Target, an archaeal dinitrogenase iron-molybdenum cofactor biosynthesis domain-containing protein: MRIAVSYDEGEVSRHFGSSDRFKLYETDDKDVVDTRIIENPARGHDAVIDVLAPYSINAVISGSVCTAGARRMESMGITVYSGIKGDADGKVKELLEGKLLSDREKMSRSDISIM

Starting design, a 94-residue minibinder: SPNDRRLRRASREAQKLLTPAERRELVRIVRQVGRIPFHEHMVKLDDFFDSAIGDFAERTGDKRGLKELERLMDQMFDAAEAIEEERQRARRRN

Folding the sequences together gives this model.
């Protein structure tokens, strides 16, 4: 499984479409077997998705992902986890354990803020 | 409120980097703070800036202006989140 995290110095960065970097995780079952950090000069969801396409990712973790970007990635078979904050490695571990909640699931619960 | 003023100031600064059509749309979105569900408001703001930042980068090639627009976007998100936190605190007291 291949996971891309919008990435800023150890943390999930706030915006998919304007993230300077992505950290790519190669995983096997619940284990991370390799990582690499790539620089991202592209801006806007389409251009950023095009930067990521050669890596054949299965999931994205980010702070925010615009509606059109999320829709396009889902149509490509990429699962989008948005509304995520915190340590990038920790959030990948939560995903692999089946414990990571997207902002869609958070937002279906009224009165719950996404921080 | 201080957070409303912060939101509007960051919006005015961002508008200096936007096209006239983008300025009008951003003003409309900012006016919705506290008037539509928070999630819906953040989605509108995120959709707006994804488009505006991508367009700015392509249209201008101005890397300094791009970073300034991104900084202003983050300030607007911070202010909008703080406004929602205040509103939630007020609801809990009632």
């Amino acid at each position: 499984m291949r996971i891309a995290v919008s990435y800023d110095e150890g943390e999930v960065s706030r915006h998919f479409g304007s993230s300077d970097r992505f950290k790519l995780y190669e995983t096997d079952d619940k284990d991370v077997v390799d990582t690499r950090i790539i620089e991202n000069p592209a801006r806007g969801h389409d251009a950023v998705i095009d930067v990521l396409a050669p890596y054949s990712i299965n999931a994205v973790i980010s702070g925010s992902v615009c509606t059109a970007g999320a829709r396009r990635m889902e149509s490509m078979g990429i699962t989008v986890y948005s509304g995520i904050k915190g340590d990038a490695d920790g959030k990948v571990k939560e995903l692999l354990e089946g414990k990571l909640l997207s902002d869609r699931e958070k937002m279906s619960r009224s009165d719950i803020s996404i921080m | 409120s201080p957070n409303d003023r912060r939101l509007r100031r960051a919006s005015r600064e961002a508008q200096k980097l936007l096209t006239p059509a983008e300025r009008r749309e951003l003003v409309r979105i900012v006016r919705q703070v506290g008037r539509i569900p928070f999630h819906e408001h953040m989605v509108k703001l995120d959709d707006f800036f994804d488009s505006a930042i991508g367009d700015f980068a392509e249209r201008t090639g101005d890397k300094r202006g791009l970073k300034e627009l991104e900084r202003l976007m983050d300030q607007m998100f911070d202010a909008a989140e703080a406004i929602e936190e205040e509103r939630q605190r007020a609801r809990r007291r009632n």

The site is made mostly of target loops, in the stretches Arg14 to Asp20, Arg43 to His45 and Ser64 to Thr67, with His45 and Thr67 lying in helices. The binder meets it with helices 3 and 4. All structures and binding effects described here are computed, and none is measured in the laboratory. Each variant is made from, and compared with, the best design so far, called the reference.

The first variant is Met73→Arg, in binder helix 4, where the methionine rests against target His15. The change is predicted to be helpful, and Arg73 enters the reference. The arginine still lies against His15 and adds hydrogen bonds to it and to target Ser18. Nearby, binder Asp74 settles against target Arg14, while binder Glu81 loses its salt bridge to that residue. A long side chain with a polar tip may suit this spot by covering the histidine while reaching the polar groups around it.

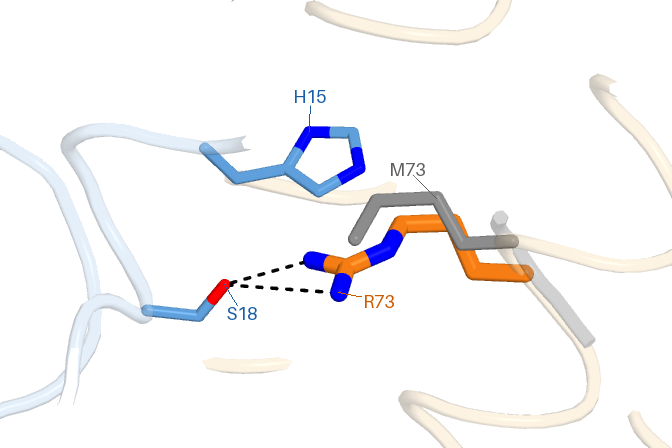
Met73→Arg beside target His15 and Ser18, with the old side chain in gray, the new one in orange and the target residues in blue. Dashes in these pictures mark polar contacts in a single prediction; the discussion ignores those that don't recur across predictions.

Arg73→Ser shortens the side chain that now touches target His15 and Ser18. This is predicted to be very harmful, and the reference keeps Arg73. Serine hydrogen-bonds to His15 but no longer lies against it or reaches Ser18. Binder Leu66 also leaves target Arg43, although helix 3 gains contact with target Val65 and Cys66. A hydrogen bond alone seems a poor substitute for covering the histidine.

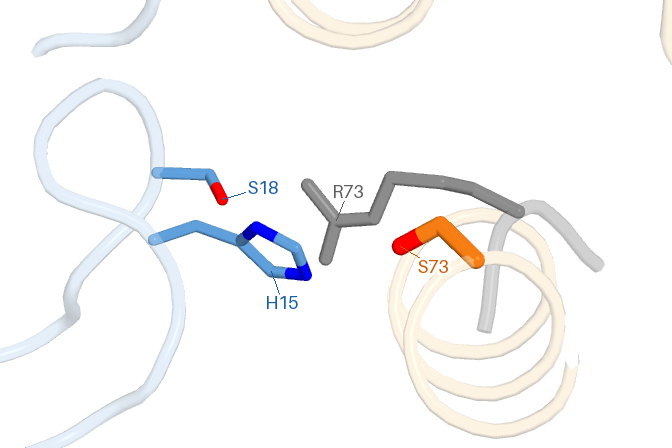
Arg73→Ser, with target His15 and Ser18.

Lys67→Arg alters a helix 4 residue that forms a salt bridge with target Asp20 and sits near the like charge of target Arg43. The prediction is that it is helpful, so Arg67 is carried forward. Arginine has the same salt bridge and the same positive neighbor, so the contacts do not explain the gain. Its broad guanidinium group may simply meet the carboxylate at a better angle.

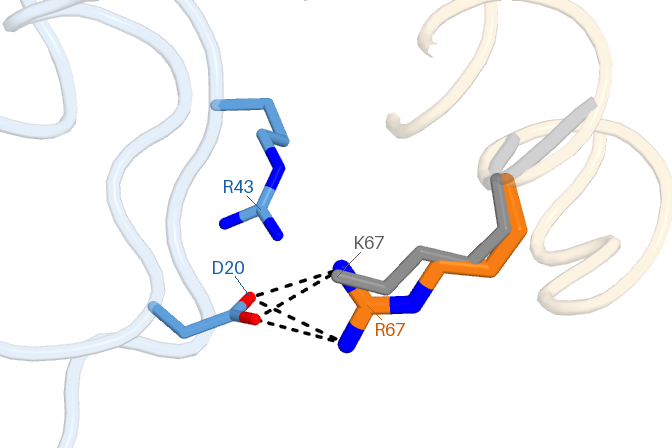
Lys67→Arg, with target Asp20 and Arg43.

In helix 3, Asp50→Thr replaces a residue that nestles against target Gly44, His45 and Cys66 and hydrogen-bonds to the backbone and side chain of His45. The change is predicted to be strongly harmful and is not kept. Threonine touches the same residues, but the hydrogen bonds disappear. The value of Asp50 probably lies in the precise placement of its carboxylate, which filling the space does not reproduce.

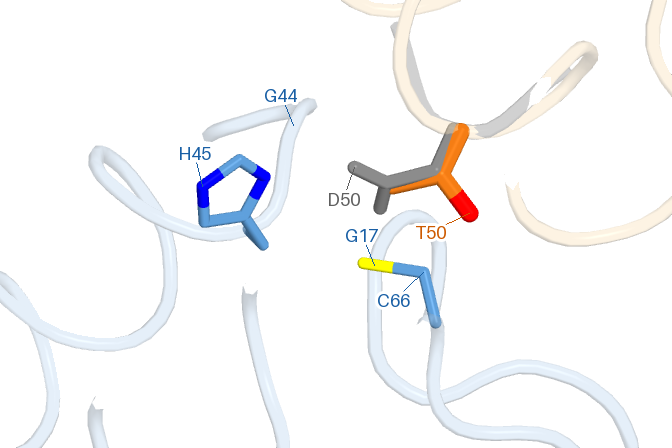
Asp50→Thr among target Gly17, Gly44, His45 and Cys66.

Ile53→Leu moves the branch point of a helix 3 side chain that leans on target Arg43. It is predicted to be harmful, and Ile53 stays. Leucine only grazes Arg43 and target Ser18. Since the two side chains match in size and are similarly hydrophobic, shape is the likely cause.

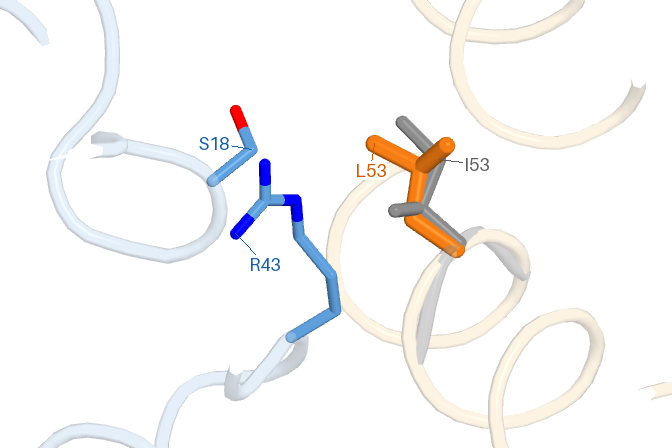
Ile53→Leu near target Ser18 and Arg43.

Asp50→Gln puts a longer, neutral amide in place of the carboxylate that bonds to target His45. The predicted effect is very harmful, so Asp50 remains. This variant has no reliably modelled position on the target, and its contacts cannot be read. Taken with the threonine result, it suggests that polarity alone is insufficient here, and that aspartate's charge, length or both matter.

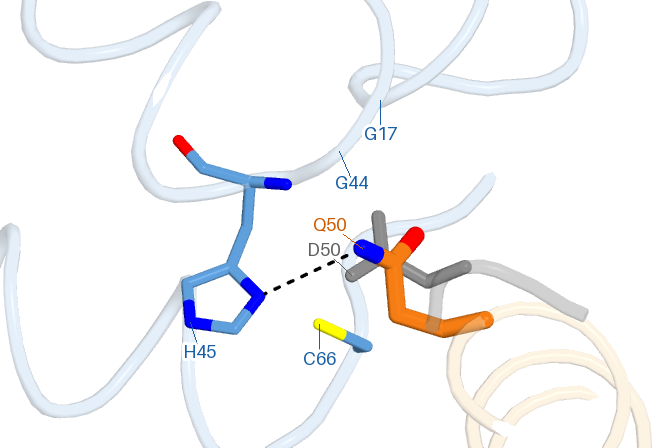
Asp50→Gln, with target Gly17, Gly44, His45 and Cys66.

Glu81→Tyr lies farther along helix 4, where the glutamate now only brushes target Arg14. The change is predicted to be harmless, with no real gain, and the reference stands. Tyrosine finds no lasting partner on the target. The position appears to be at the margin of the interface, where neither residue contributes much.

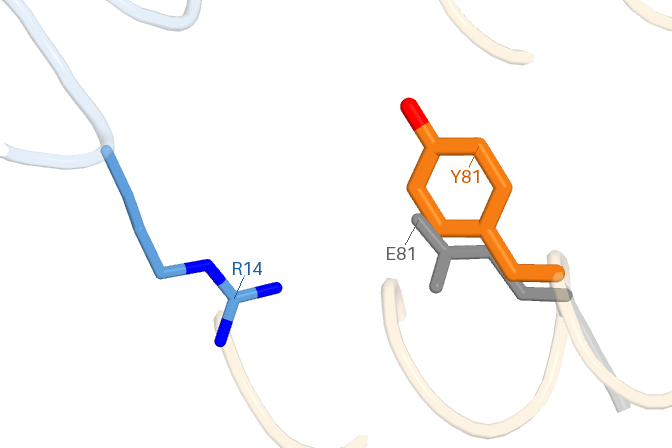
Glu81→Tyr, with target Arg14.

Leu66→Asp places a negative charge in helix 4, where leucine lies against target Arg43. This is predicted to be severely harmful, and Leu66 is retained. Aspartate hardly reaches Arg43, while binder Glu70 picks up contact with target Ser18. An arginine offers a nonpolar stem as well as a charged tip, and leucine probably supplies a snug nonpolar surface for it. The shorter aspartate gives that up without forming a salt bridge.

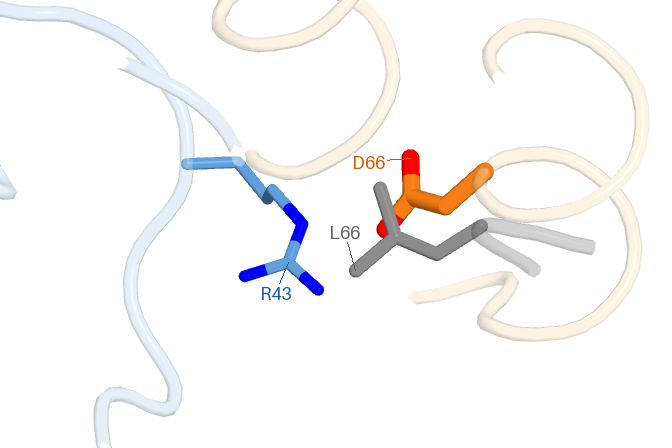
Leu66→Asp, with target Arg43.

Asp46→Thr changes a helix 3 residue that hydrogen-bonds to target Ser64 and to the backbone of target Cys66. The variant is predicted to be helpful and becomes the reference, which now carries Thr46, Arg67 and Arg73. Threonine loses those hydrogen bonds and instead fits closely against Ser64 and Cys66. One plausible reading is that the bonds did not repay the cost of removing water from a carboxylate. The same substitution is very harmful at binder position 50, so its effect depends on the surroundings.

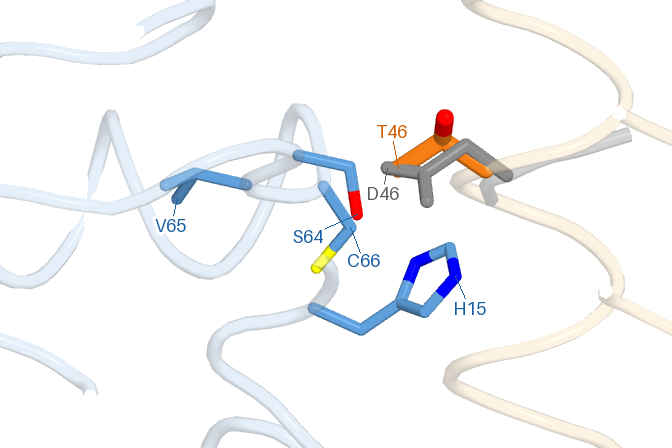
Asp46→Thr among target His15, Ser64, Val65 and Cys66.

Arg73→Gln removes the charge from the residue that covers target His15 and bonds to it and to Ser18. The prediction is a harmless change, about level with the reference, which keeps Arg73. Glutamine stays against His15 without the hydrogen bonds. New contacts appear from binder Val43, Asp47 and Ile53 to target Met115, Cys66 and Ser18, respectively. These may compensate, or the hydrogen bonds may matter less than covering the histidine.

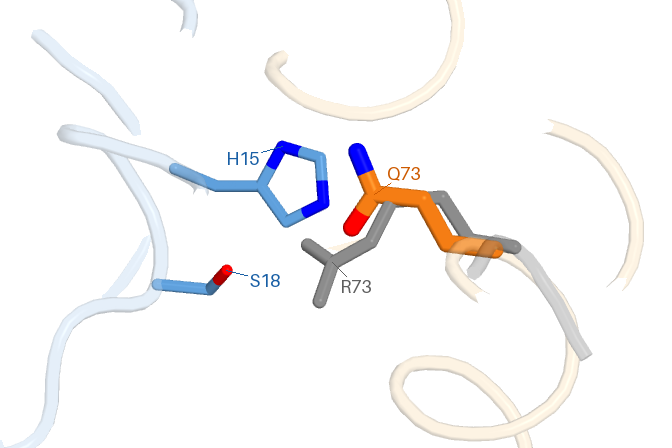
Arg73→Gln beside target His15 and Ser18.

Arg73→Ser is tried again, now alongside Thr46 and Arg67, with the arginine still engaging target His15 and Ser18. It is predicted to be harmful, though less so than before, and is set aside. This time serine holds no stable contact with the target, and binder Asp74 trades its close fit against target Arg14 for a backbone hydrogen bond. Both serine variants suggest that position 73 needs enough length to lie against His15.

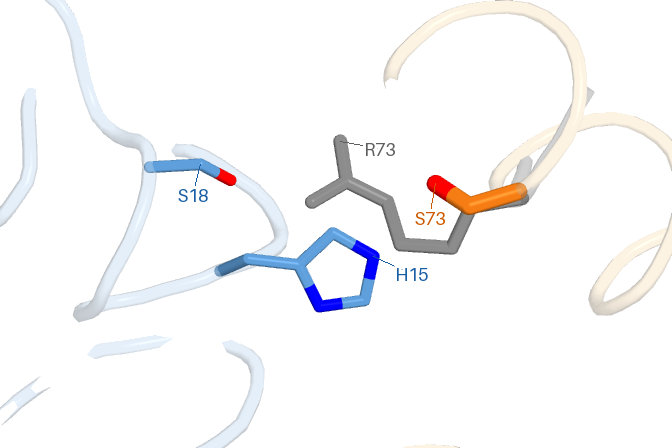
Arg73→Ser in the design carrying Thr46 and Arg67, with target His15 and Ser18.

Glu70→Lys reverses the charge of the helix 4 residue that forms a salt bridge with target Arg43. The reversal is predicted to be highly harmful, and Glu70 stays. Lysine bonds to the backbone of target Ser18 and pairs with target Asp20, but it also puts a positive charge beside Arg43. Binder Arg67 loses its own bridge to Asp20, and binder Leu66 loses Arg43. The new interactions, including a bridge from binder Glu81 to target Lys85, apparently cannot make up for the disruption.

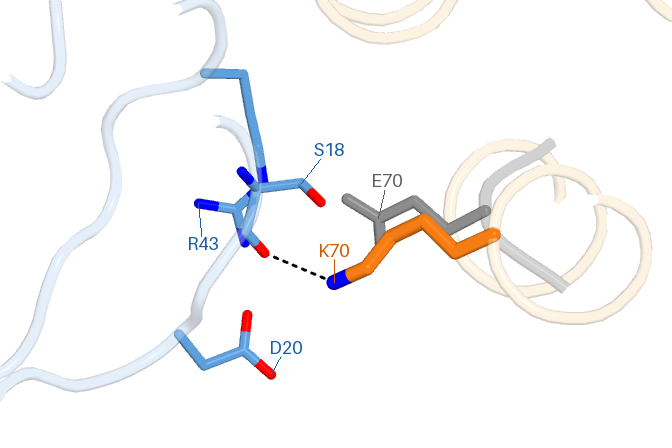
Glu70→Lys, with target Ser18, Asp20 and Arg43.

Glu70→Ser replaces the same partner of target Arg43 with a small, neutral residue. This change is predicted to be harmful and is not adopted. Serine makes no persistent target contact, and the bridge from binder Arg67 to target Asp20 is again lost. Removing the negative charge costs less than reversing it, which fits an electrostatic role. Glu70 may also help hold Arg67 in place near the positive Arg43.

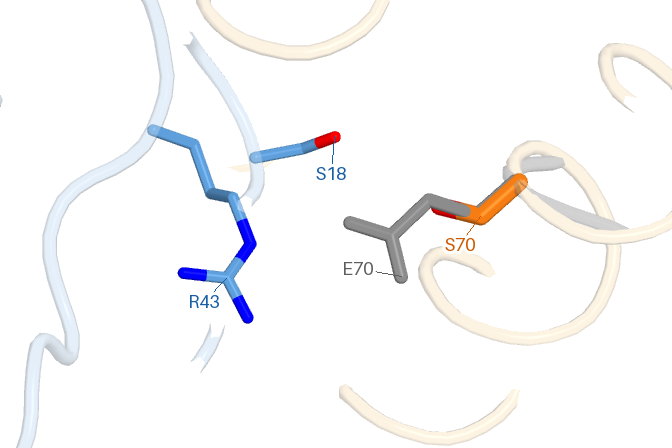
Glu70→Ser, with target Ser18 and Arg43.

His39→Pro falls in helix 3, at a histidine that touches target Met107 in the starting design but has no consistent partner in the reference. The change is predicted to be harmless, and the reference is unchanged. Proline likewise stays out of regular contact. It often disrupts helices, so its tolerance here may reflect a position early in the helix and outside the main interface.

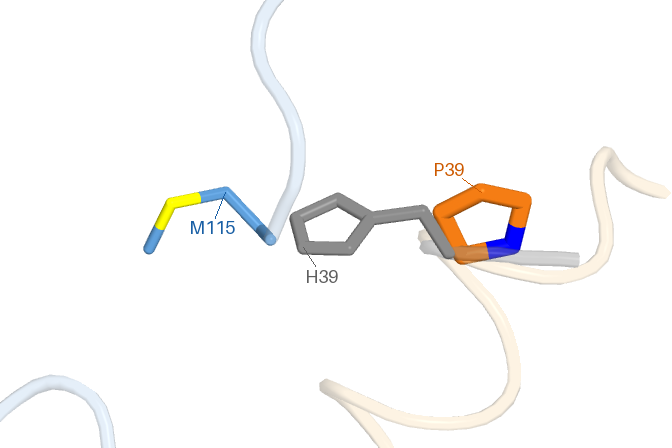
His39→Pro, with target Met115.

Gly54→Asn adds a side chain where helix 3 just skims target Arg43 and Gly44. The addition is predicted to be harmful, so Gly54 is kept. Asparagine presses against both residues, but binder Ala57 and Leu66 lose their contact with Arg43. The extra bulk probably nudges the arginine away from its nonpolar partners, so that a local gain in contact becomes a net loss.

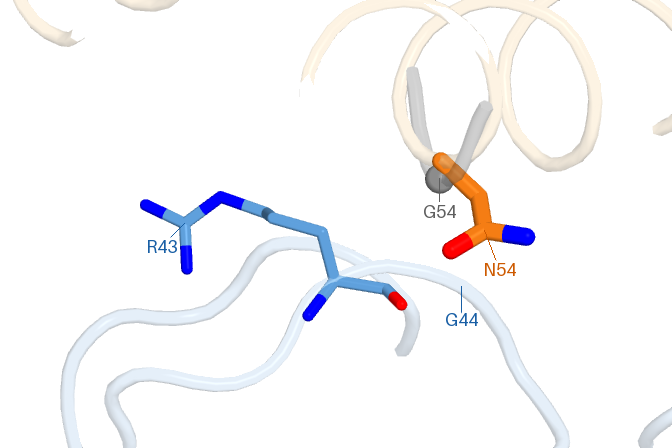
Gly54→Asn beside target Arg43 and Gly44.

His39→Leu puts a hydrophobic side chain at the helix 3 position where histidine has no regular target partner. It is predicted to be harmless but no better, and His39 remains. Leucine meets target Ile112, Ile114 and Met115, and binder Asp47 gains contact with target Cys66. The leucine's partners lie at the very end of the target chain, which may be too mobile to reward the contact.

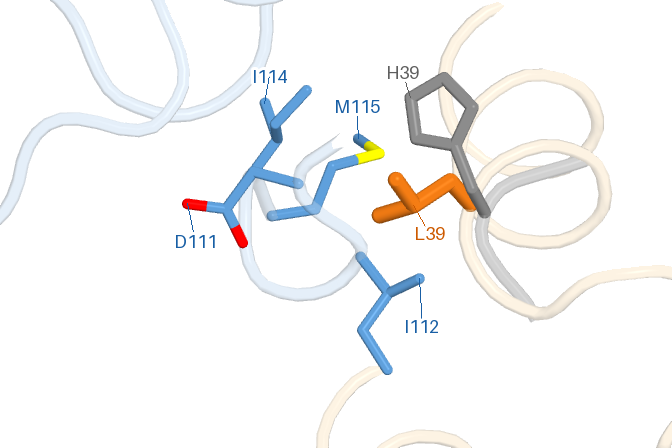
His39→Leu, with target Asp111, Ile112, Ile114 and Met115.

Arg73→Met restores the starting residue in place of the arginine that bonds to target His15 and Ser18. The reversion is predicted to be harmless, and with no gain the reference keeps Arg73. Methionine rests on His15 without hydrogen bonds, as glutamine does. Arginine's earlier advantage is therefore not evident once Thr46 and Arg67 are present, and the contacts do not show why. What the tolerated residues share, and serine lacks, is a long side chain laid against His15.

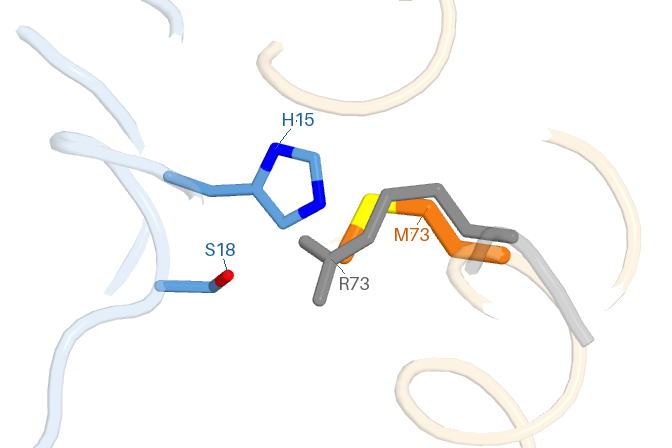
Arg73→Met beside target His15 and Ser18.

Thr46→His brings a ring into helix 3, where threonine fits against target Ser64 and Cys66. The predicted effect is harmful, and Thr46 stays. Histidine keeps the contact with Ser64 but loses Cys66, which binder Asp47 now touches. The ring is probably too large or too flat to sit against this loop as threonine does.

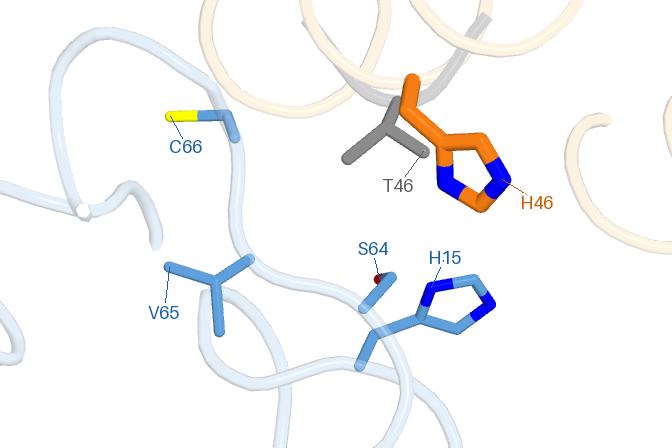
Thr46→His among target His15, Ser64, Val65 and Cys66.

The best design of the series is Asp46→Thr/Lys67→Arg/Met73→Arg. It is predicted to be far better than the starting design, and its interface is modelled with confidence.

Final sequence: SPNDRRLRRASREAQKLLTPAERRELVRIVRQVGRIPFHEHMVKLTDFFDSAIGDFAERTGDKRGLRELERLRDQMFDAAEAIEEERQRARRRN

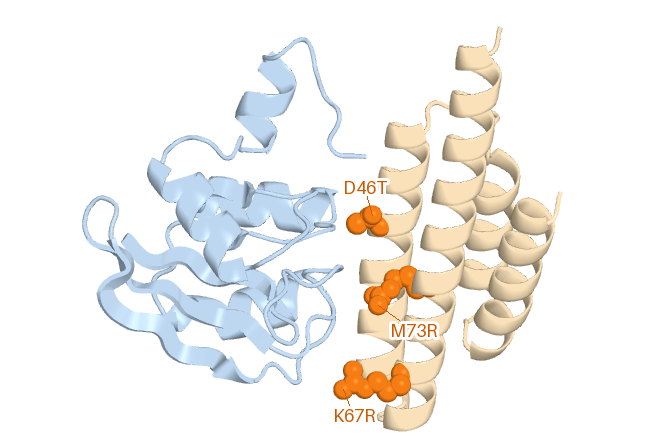
The whole final complex, with the target in pale blue, the binder in pale orange and the changed side chains Thr46, Arg67 and Arg73 as orange spheres.

On binder helix 3, the predictions favor an aspartate at position 50, hydrogen-bonded to target His45, and a compact, neutral threonine at 46 against target Ser64 and Cys66. Around target Arg43, they favor nonpolar contact from binder Ile53 and Leu66, a negative charge from Glu70, and the room left by Gly54. On helix 4, arginine is preferred to lysine at 67, opposite target Asp20. Position 73 needs a long side chain against target His15, with arginine, glutamine and methionine about equal in the final background. The modelled interface also includes binder Asp47 at target Thr67, binder Ala57 at target Arg43, and binder Asp74, Phe77 and Asp78 around target Arg14 and His15, though no variant tests them.

The predictions argue most strongly against replacing Asp50, putting an acid at 66 or a positive charge at 70. They also disfavor serine at 70 or 73, leucine at 53, and added bulk at 46 or 54. The changes tried at 39 and 81 make little difference, even when they add contact with the target.